# Fitting a nanobody to the surface of a Rieske domain

A surface that mixes small nonpolar side chains with charged and polar ones poses a double problem. A binder must cover the nonpolar parts without a deep pocket to fill, while replacing the hydrogen bonds that the polar groups lose when water leaves. The site studied here, on a Rieske (2Fe-2S) iron-sulfur domain protein from Betaproteobacteria, was of this kind. Every structure and effect described was computed, and none rests on a binding measurement.

Target sequence: MEDKETCACAAQAPVNAHRRRIFKIAAVGLMAGMGLQGRSAQAMETVPEELRHATGDRLVEDDAEGEPTPLKLGDLRVGKPLLAFPFDVASKKVRSETRLNKIVLLRLPEAELDAESKAVSAGGVLAFSAICTHMGCDIKTWMSSEKVFACFCHGSKFRPLDHGSVAGGPAPRPLPVLPLKLEGDELVIAGPFATPPGFTAQA

Starting nanobody: QVQLQESGGGLVQAGGSLRLSCAVSGITVSDANSYWYRQAPGKQRELVAIIFPTGSAFYADSAKGRFTISRDNTKNTVYLQMDNLKPEDTAVYYCNALKGDKRYWGQGTQVTVSS

Residues are numbered sequentially along each chain, not by an antibody scheme. In the starting model, the binder's framework residues Tyr37 and Leu47 met a target helix at Glu116, CDR1 reached the target's His163, and CDR2 covered a nonpolar patch including Val120, Pro179 and Ala194. From CDR3, Arg103 formed salt bridges with the target's Glu116 and Asp162. Each variant was built on the best design so far, called the baseline, and compared with it.

## CDR2 and the nonpolar patch

The first variant changed the binder's Pro53 to Val and Phe58 to Tyr. The proline had rested against the target's Thr195, and the phenylalanine against Val120 and Pro179. The pair was predicted to diminish binding greatly. No reliable complex emerged, and either a looser loop or the added hydroxyl could have been responsible.

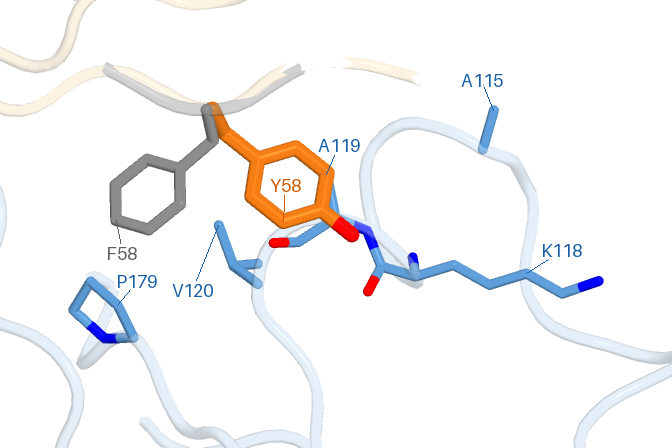
Phe58 to Tyr, overlaid on the earlier pose near Ala119, Val120 and Pro179, with the old side chain gray, the new one orange and target residues blue. Only one of the repeated predictions is pictured each time, with dashes for its possible hydrogen bonds; the text follows the consensus of the predictions, so the two can differ.

Next, Phe58 to Leu was combined with Leu98 to Thr, altering both the ring over the target's Val120 and Pro179 and a CDR3 leucine beside Ser165 and Pro174. Predicted binding fell steeply, and the binder could not be placed with confidence. Both substitutions removed nonpolar surface, a plausible cost that could not be divided between them.

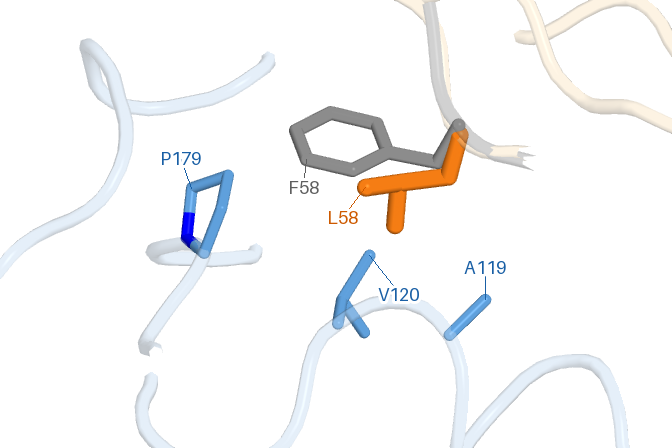
Phe58 to Leu, overlaid on the earlier pose beside the target's Ala119, Val120 and Pro179.

The binder's Tyr59, which only grazed the target's Ala119, was then changed to Met. This was predicted to diminish binding severely, leaving the pose uncertain. So faint a contact did not explain the loss, though the ring may have supported the nanobody's own structure.

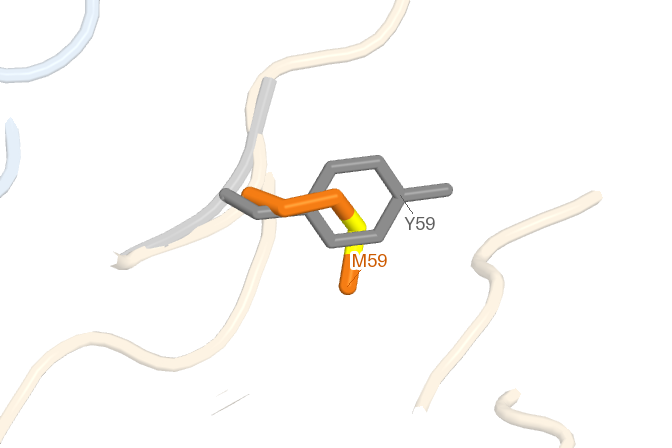
Tyr59 to Met, overlaid on the earlier pose, with no target residue close enough to be drawn.

## The tip of CDR3

Gly100 to Asp and Asp101 to Asn were made together. The binder's glycine had brushed the target's Pro172, Arg173 and Pro174, while its aspartate lay against Val166. The combination was predicted to boost binding greatly and became the baseline.

Asn101 sat against the target's Ser165 and hydrogen-bonded to the Val166 backbone, whereas Asp100 found no lasting partner. The binder's Tyr35 gained contact with Glu116 but lost its hydrogen bond to His163, and Phe52 drew away from His163 and Val177. A neutral amide, able to donate hydrogen bonds, may have suited the target backbone better than a carboxylate did. Replacing glycine may also have steadied the loop, and neither substitution was tested alone.

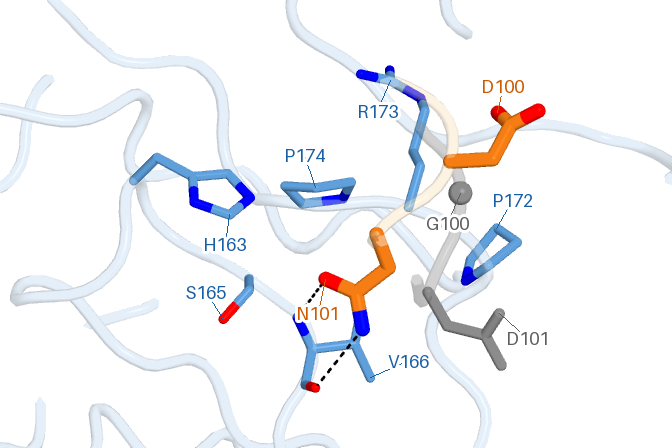
Gly100 to Asp and Asp101 to Asn, with the target's Ser165, Val166 and Pro172 to Pro174.

## CDR2 between Pro179 and Ala194

The binder's Ser56, lightly touching the target's Pro192, was changed to Thr. The substitution was predicted to diminish binding. Threonine made only glancing contact with Ala190 and Pro192, so its extra methyl apparently buried little, and its branching may have strained the turn.

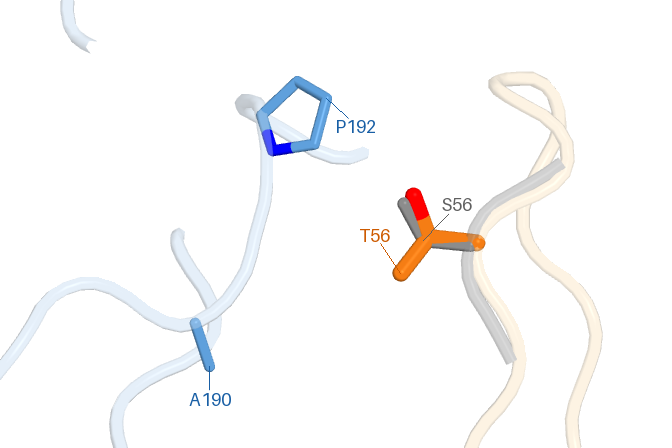
Ser56 to Thr beside the target's Ala190 and Pro192.

Phe52 to Leu altered a binder residue that lay across the target's Val120, Pro179 and Ala194. The model predicted a boost in binding, and Leu52 was carried forward. Of those partners, the leucine held only Ala194 in this model, while the binder's Tyr35 gained a hydrogen bond to Glu116. A smaller but still nonpolar side chain may have let its neighbours settle better, a reminder that more contact is not always more favorable.

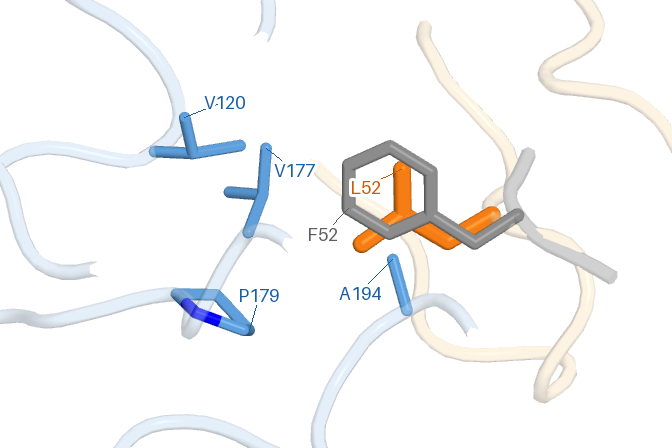
Phe52 to Leu among the target's Val120, Val177, Pro179 and Ala194.

Leu52 to Val was then paired with Pro53 to Val. Both binder residues had faced the target's Ala194, the leucine firmly and the proline faintly. Together the substitutions were predicted to diminish binding sharply, and no dependable pose was found. Valine may have been too short at position 52, or the loop may have needed its proline.

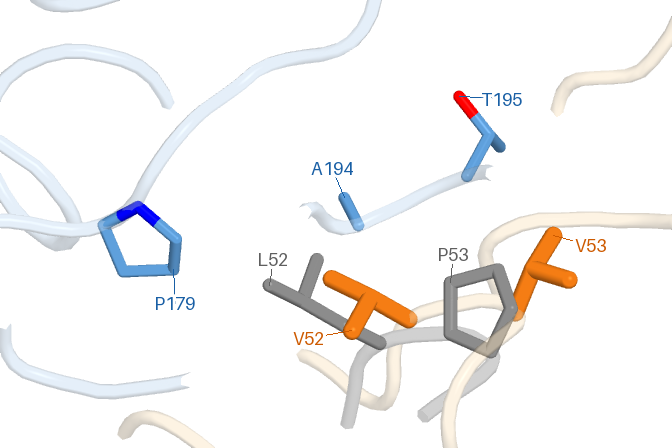
Leu52 to Val and Pro53 to Val near the target's Pro179, Ala194 and Thr195.

Phe58 to Tyr was now tried alone, at a point when the ring nestled among the target's Ala119, Val120, Pro179 and Ala190. A large drop in predicted binding followed. Tyrosine kept Val120 and Pro179 but lost both alanines, and a regained hydrogen bond from the binder's Asn101 to the Val166 backbone did not compensate. The hydroxyl probably found neither room nor a partner in this nonpolar hollow.

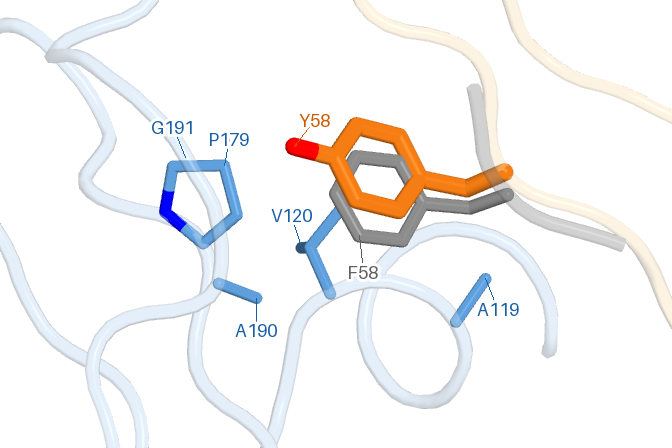
Phe58 to Tyr among the target's Ala119, Val120, Pro179 and Ala190.

## Across both sides of the site

Another variant combined Pro53 to Asp with Asn101 to Glu. In the baseline, the proline skimmed the target's Ala194, and the asparagine lightly met Ser165, Val166 and Pro174. These substitutions were predicted to diminish binding heavily, with no trustworthy complex. Each put a carboxylate beside uncharged residues, where shedding water could be costly, although the loss of proline might have been enough.

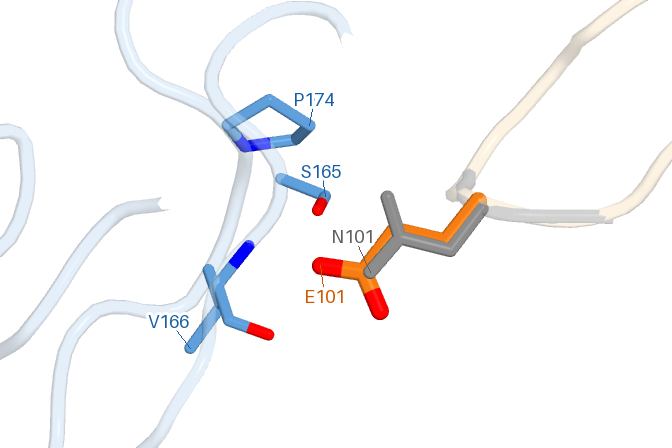
Asn101 to Glu, overlaid on the earlier pose beside the target's Ser165, Val166 and Pro174.

Ser56 to Gly removed a binder side chain that just reached the target's Gly191 and Pro192. Binding was predicted to diminish greatly. Glycine made no persistent contact, but there had been little to lose. Since threonine had also fared worse, serine perhaps shaped this turn by being less flexible than glycine and less bulky than threonine.

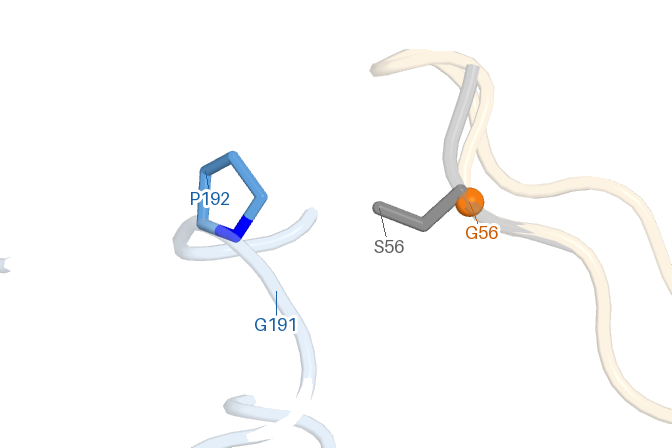
Ser56 to Gly next to the target's Gly191 and Pro192.

The binder's Leu52, in contact with the target's Ala194, was next changed to Lys. The prediction was for much diminished binding, and the pose became unreliable. Unlike leucine or phenylalanine, lysine would have brought a charge into a nonpolar patch with no obvious partner for it.

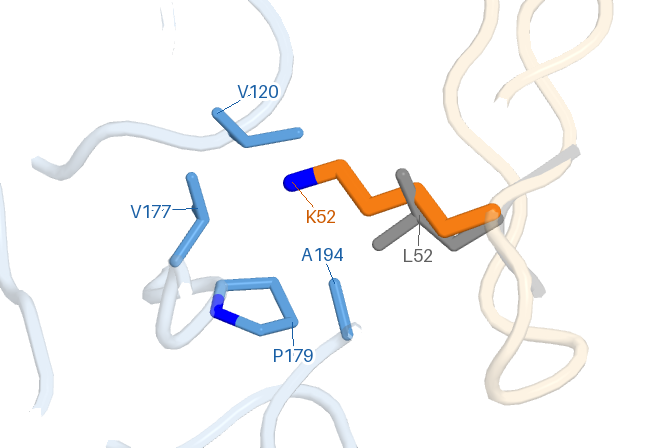
Leu52 to Lys, overlaid on the earlier pose among the target's Val120, Val177, Pro179 and Ala194.

Ile50 to Thr changed a binder residue that leaned on the target's Glu116. It was predicted to diminish binding by a wide margin, and no convincing complex was modelled. Glutamate has a nonpolar stem beneath its charged tip, and the shorter, more polar threonine probably covered it less well.

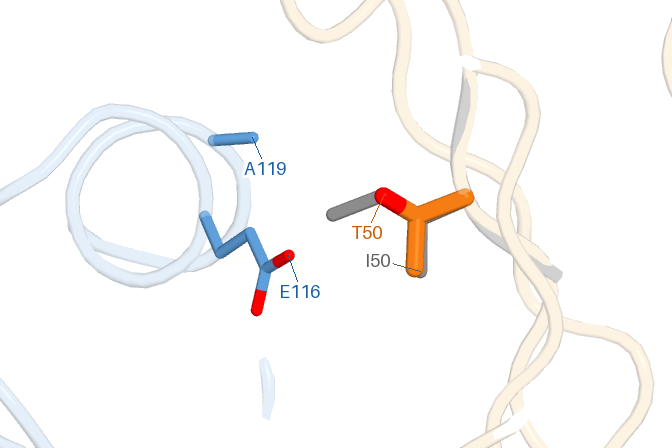
Ile50 to Thr, overlaid on the earlier pose beside the target's Glu116 and Ala119.

Thr54 to Ile came with Asn101 to Gly. The binder's threonine had lain along the target's Pro192 and Ala194, and the asparagine had lightly touched Ser165, Val166 and Pro174. Modelled binding was greatly diminished, with the binder's placement in doubt. Crowding at position 54 and a more flexible CDR3 were both possible causes.

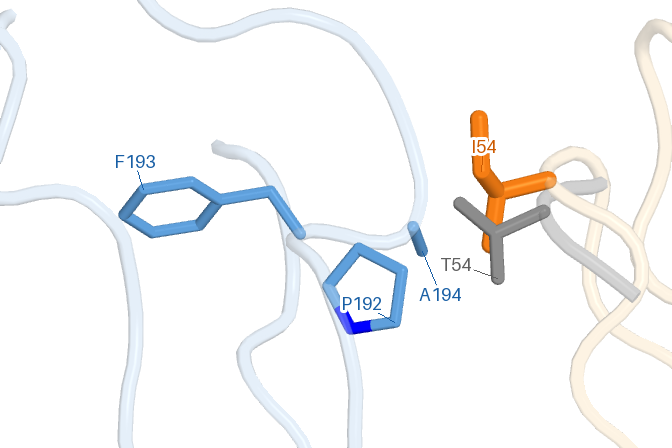
Thr54 to Ile beside the target's Pro192, Phe193 and Ala194.

## CDR1 and the His163 region

In CDR1, Asn33 to Phe replaced a side chain that made only slight contact with the target's His163. This substitution was predicted to boost binding, and it joined the baseline. The ring reached the target's Ala194, and the binder's Tyr35 recovered its hydrogen bond to His163. Phenylalanine probably extended the cover over the nonpolar patch, where asparagine had contributed little.

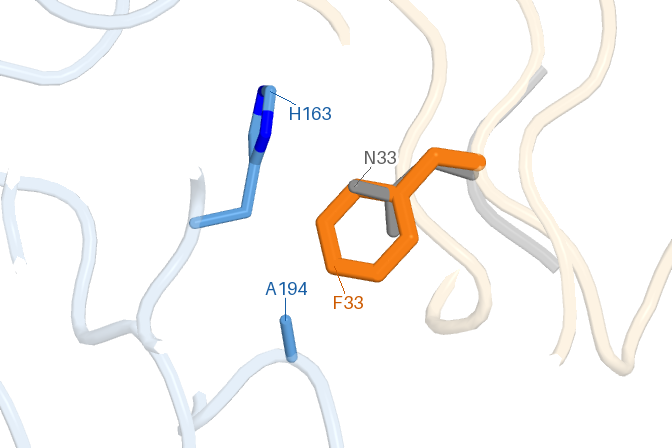
Asn33 to Phe with the target's His163 and Ala194.

Thr54 to Arg and Arg103 to Tyr followed together. The binder's threonine had contacted the target's Ala194, and its arginine had formed a salt bridge with Glu116. The variant was predicted to diminish binding drastically and yielded no credible pose. Losing the ion pair was one likely cost, and placing a large, charged group by Ala194 was another.

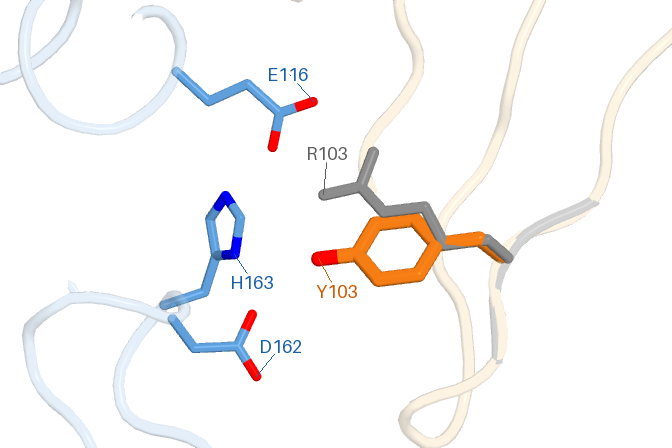
Arg103 to Tyr, overlaid on the earlier pose near the target's Glu116, Asp162 and His163.

## The nonpolar patch and its rim

Phe58 to Val was combined with Asp100 to Gln. The binder's ring had contacted the target's Ala119, Val120, Pro179 and Ala190, while the aspartate had no regular partner. A steep decline in binding was predicted. Valine retained only Ala119, and glutamine merely brushed Pro172, Arg173 and Pro174. Elsewhere, the binder's Phe33 reached Val177 and Asn101 bonded to the Val166 backbone. An underfilled hollow seemed the likeliest cause, though the glutamine may have contributed.

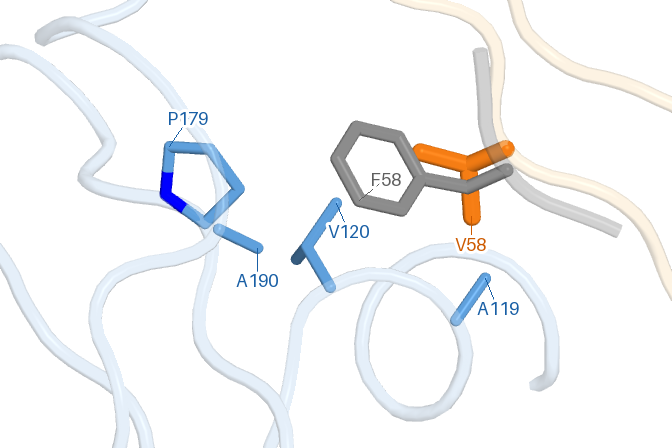
Phe58 to Val among the target's Ala119, Val120, Pro179 and Ala190.

Thr54 to Ser removed a methyl from the binder residue beside the target's Ala194. Predicted binding was essentially unchanged, so the baseline kept threonine. Serine contacted Pro192 and Ala194, and its backbone hydrogen-bonded to that of Ala194. The binder's Phe33 also reached Val177, Pro53 met Thr195, and Arg103 bonded to His163. These additions brought no net gain, and the methyl appeared dispensable.

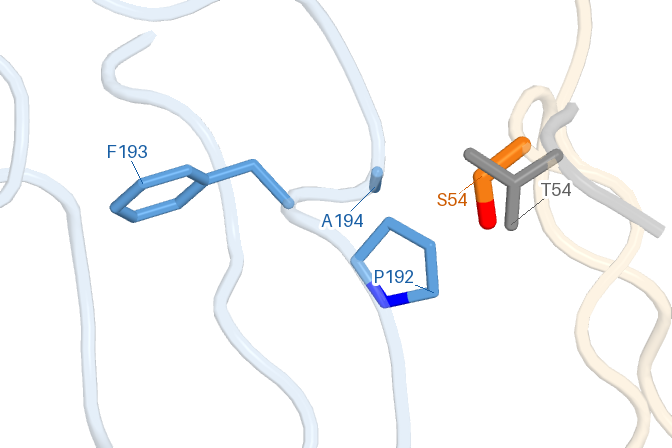
Thr54 to Ser alongside the target's Pro192, Phe193 and Ala194.

Pro53 to Leu altered a binder residue only loosely in touch with the target's Ala194 and Thr195. It was predicted to diminish binding greatly, and no secure pose was obtained. Every variant lacking this proline had fared badly, and this single substitution suggested that it mattered by constraining the CDR2 backbone.

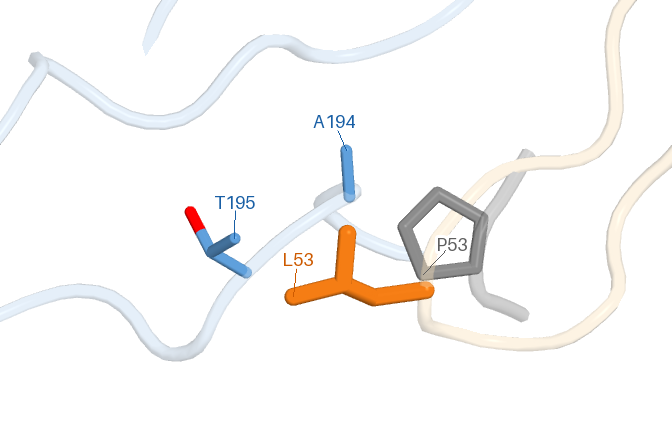
Pro53 to Leu near the target's Ala194 and Thr195.

## The assembled interface

The best design carried Asn33 to Phe, Phe52 to Leu, Gly100 to Asp and Asp101 to Asn. Its interface was modelled with confidence, and its predicted binding was far better than that of the starting nanobody.

Final nanobody: QVQLQESGGGLVQAGGSLRLSCAVSGITVSDAFSYWYRQAPGKQRELVAIILPTGSAFYADSAKGRFTISRDNTKNTVYLQMDNLKPEDTAVYYCNALKDNKRYWGQGTQVTVSS

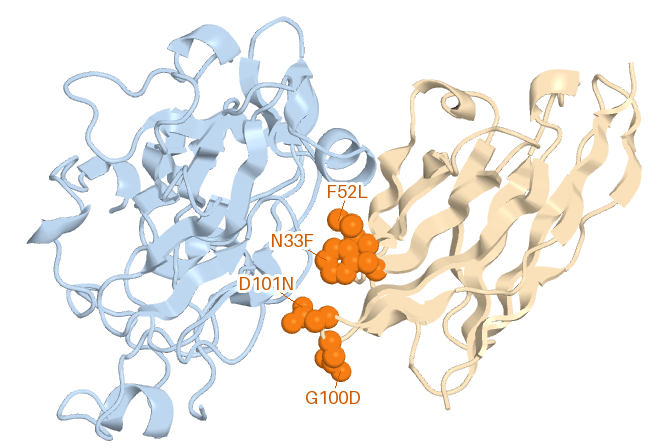
The whole final complex, with the target pale blue, the binder pale orange and side chains that differ from the start as orange spheres.

The predictions favored close nonpolar cover of the target's patch. The binder's Phe58 occupied the hollow formed by Ala119, Val120, Pro179 and Ala190, Leu52 lay against Pro179 and Ala194, and Phe33 added cover at Ala194. Around them, CDR2 did best with Pro53, Ser56 and Tyr59 intact and a small hydroxyl side chain, Thr or Ser, at position 54.

The target's Glu116 was served by nonpolar contact from the binder's Leu47, Ile50 and Tyr35, a hydrogen bond from Tyr37 and a salt bridge from Arg103. The target's His163 was met by a Tyr35 hydrogen bond and by Leu98. At the CDR3 tip, Asp100 and Asn101 were favored as a pair, although neither held a firm contact in the final model.

The clearest things to avoid, by these predictions, were a hydroxyl on ring 58, a positive charge at 52, a smaller polar residue at 50, and disturbance of the CDR2 residues that touched the target only lightly but seemed to shape the loop.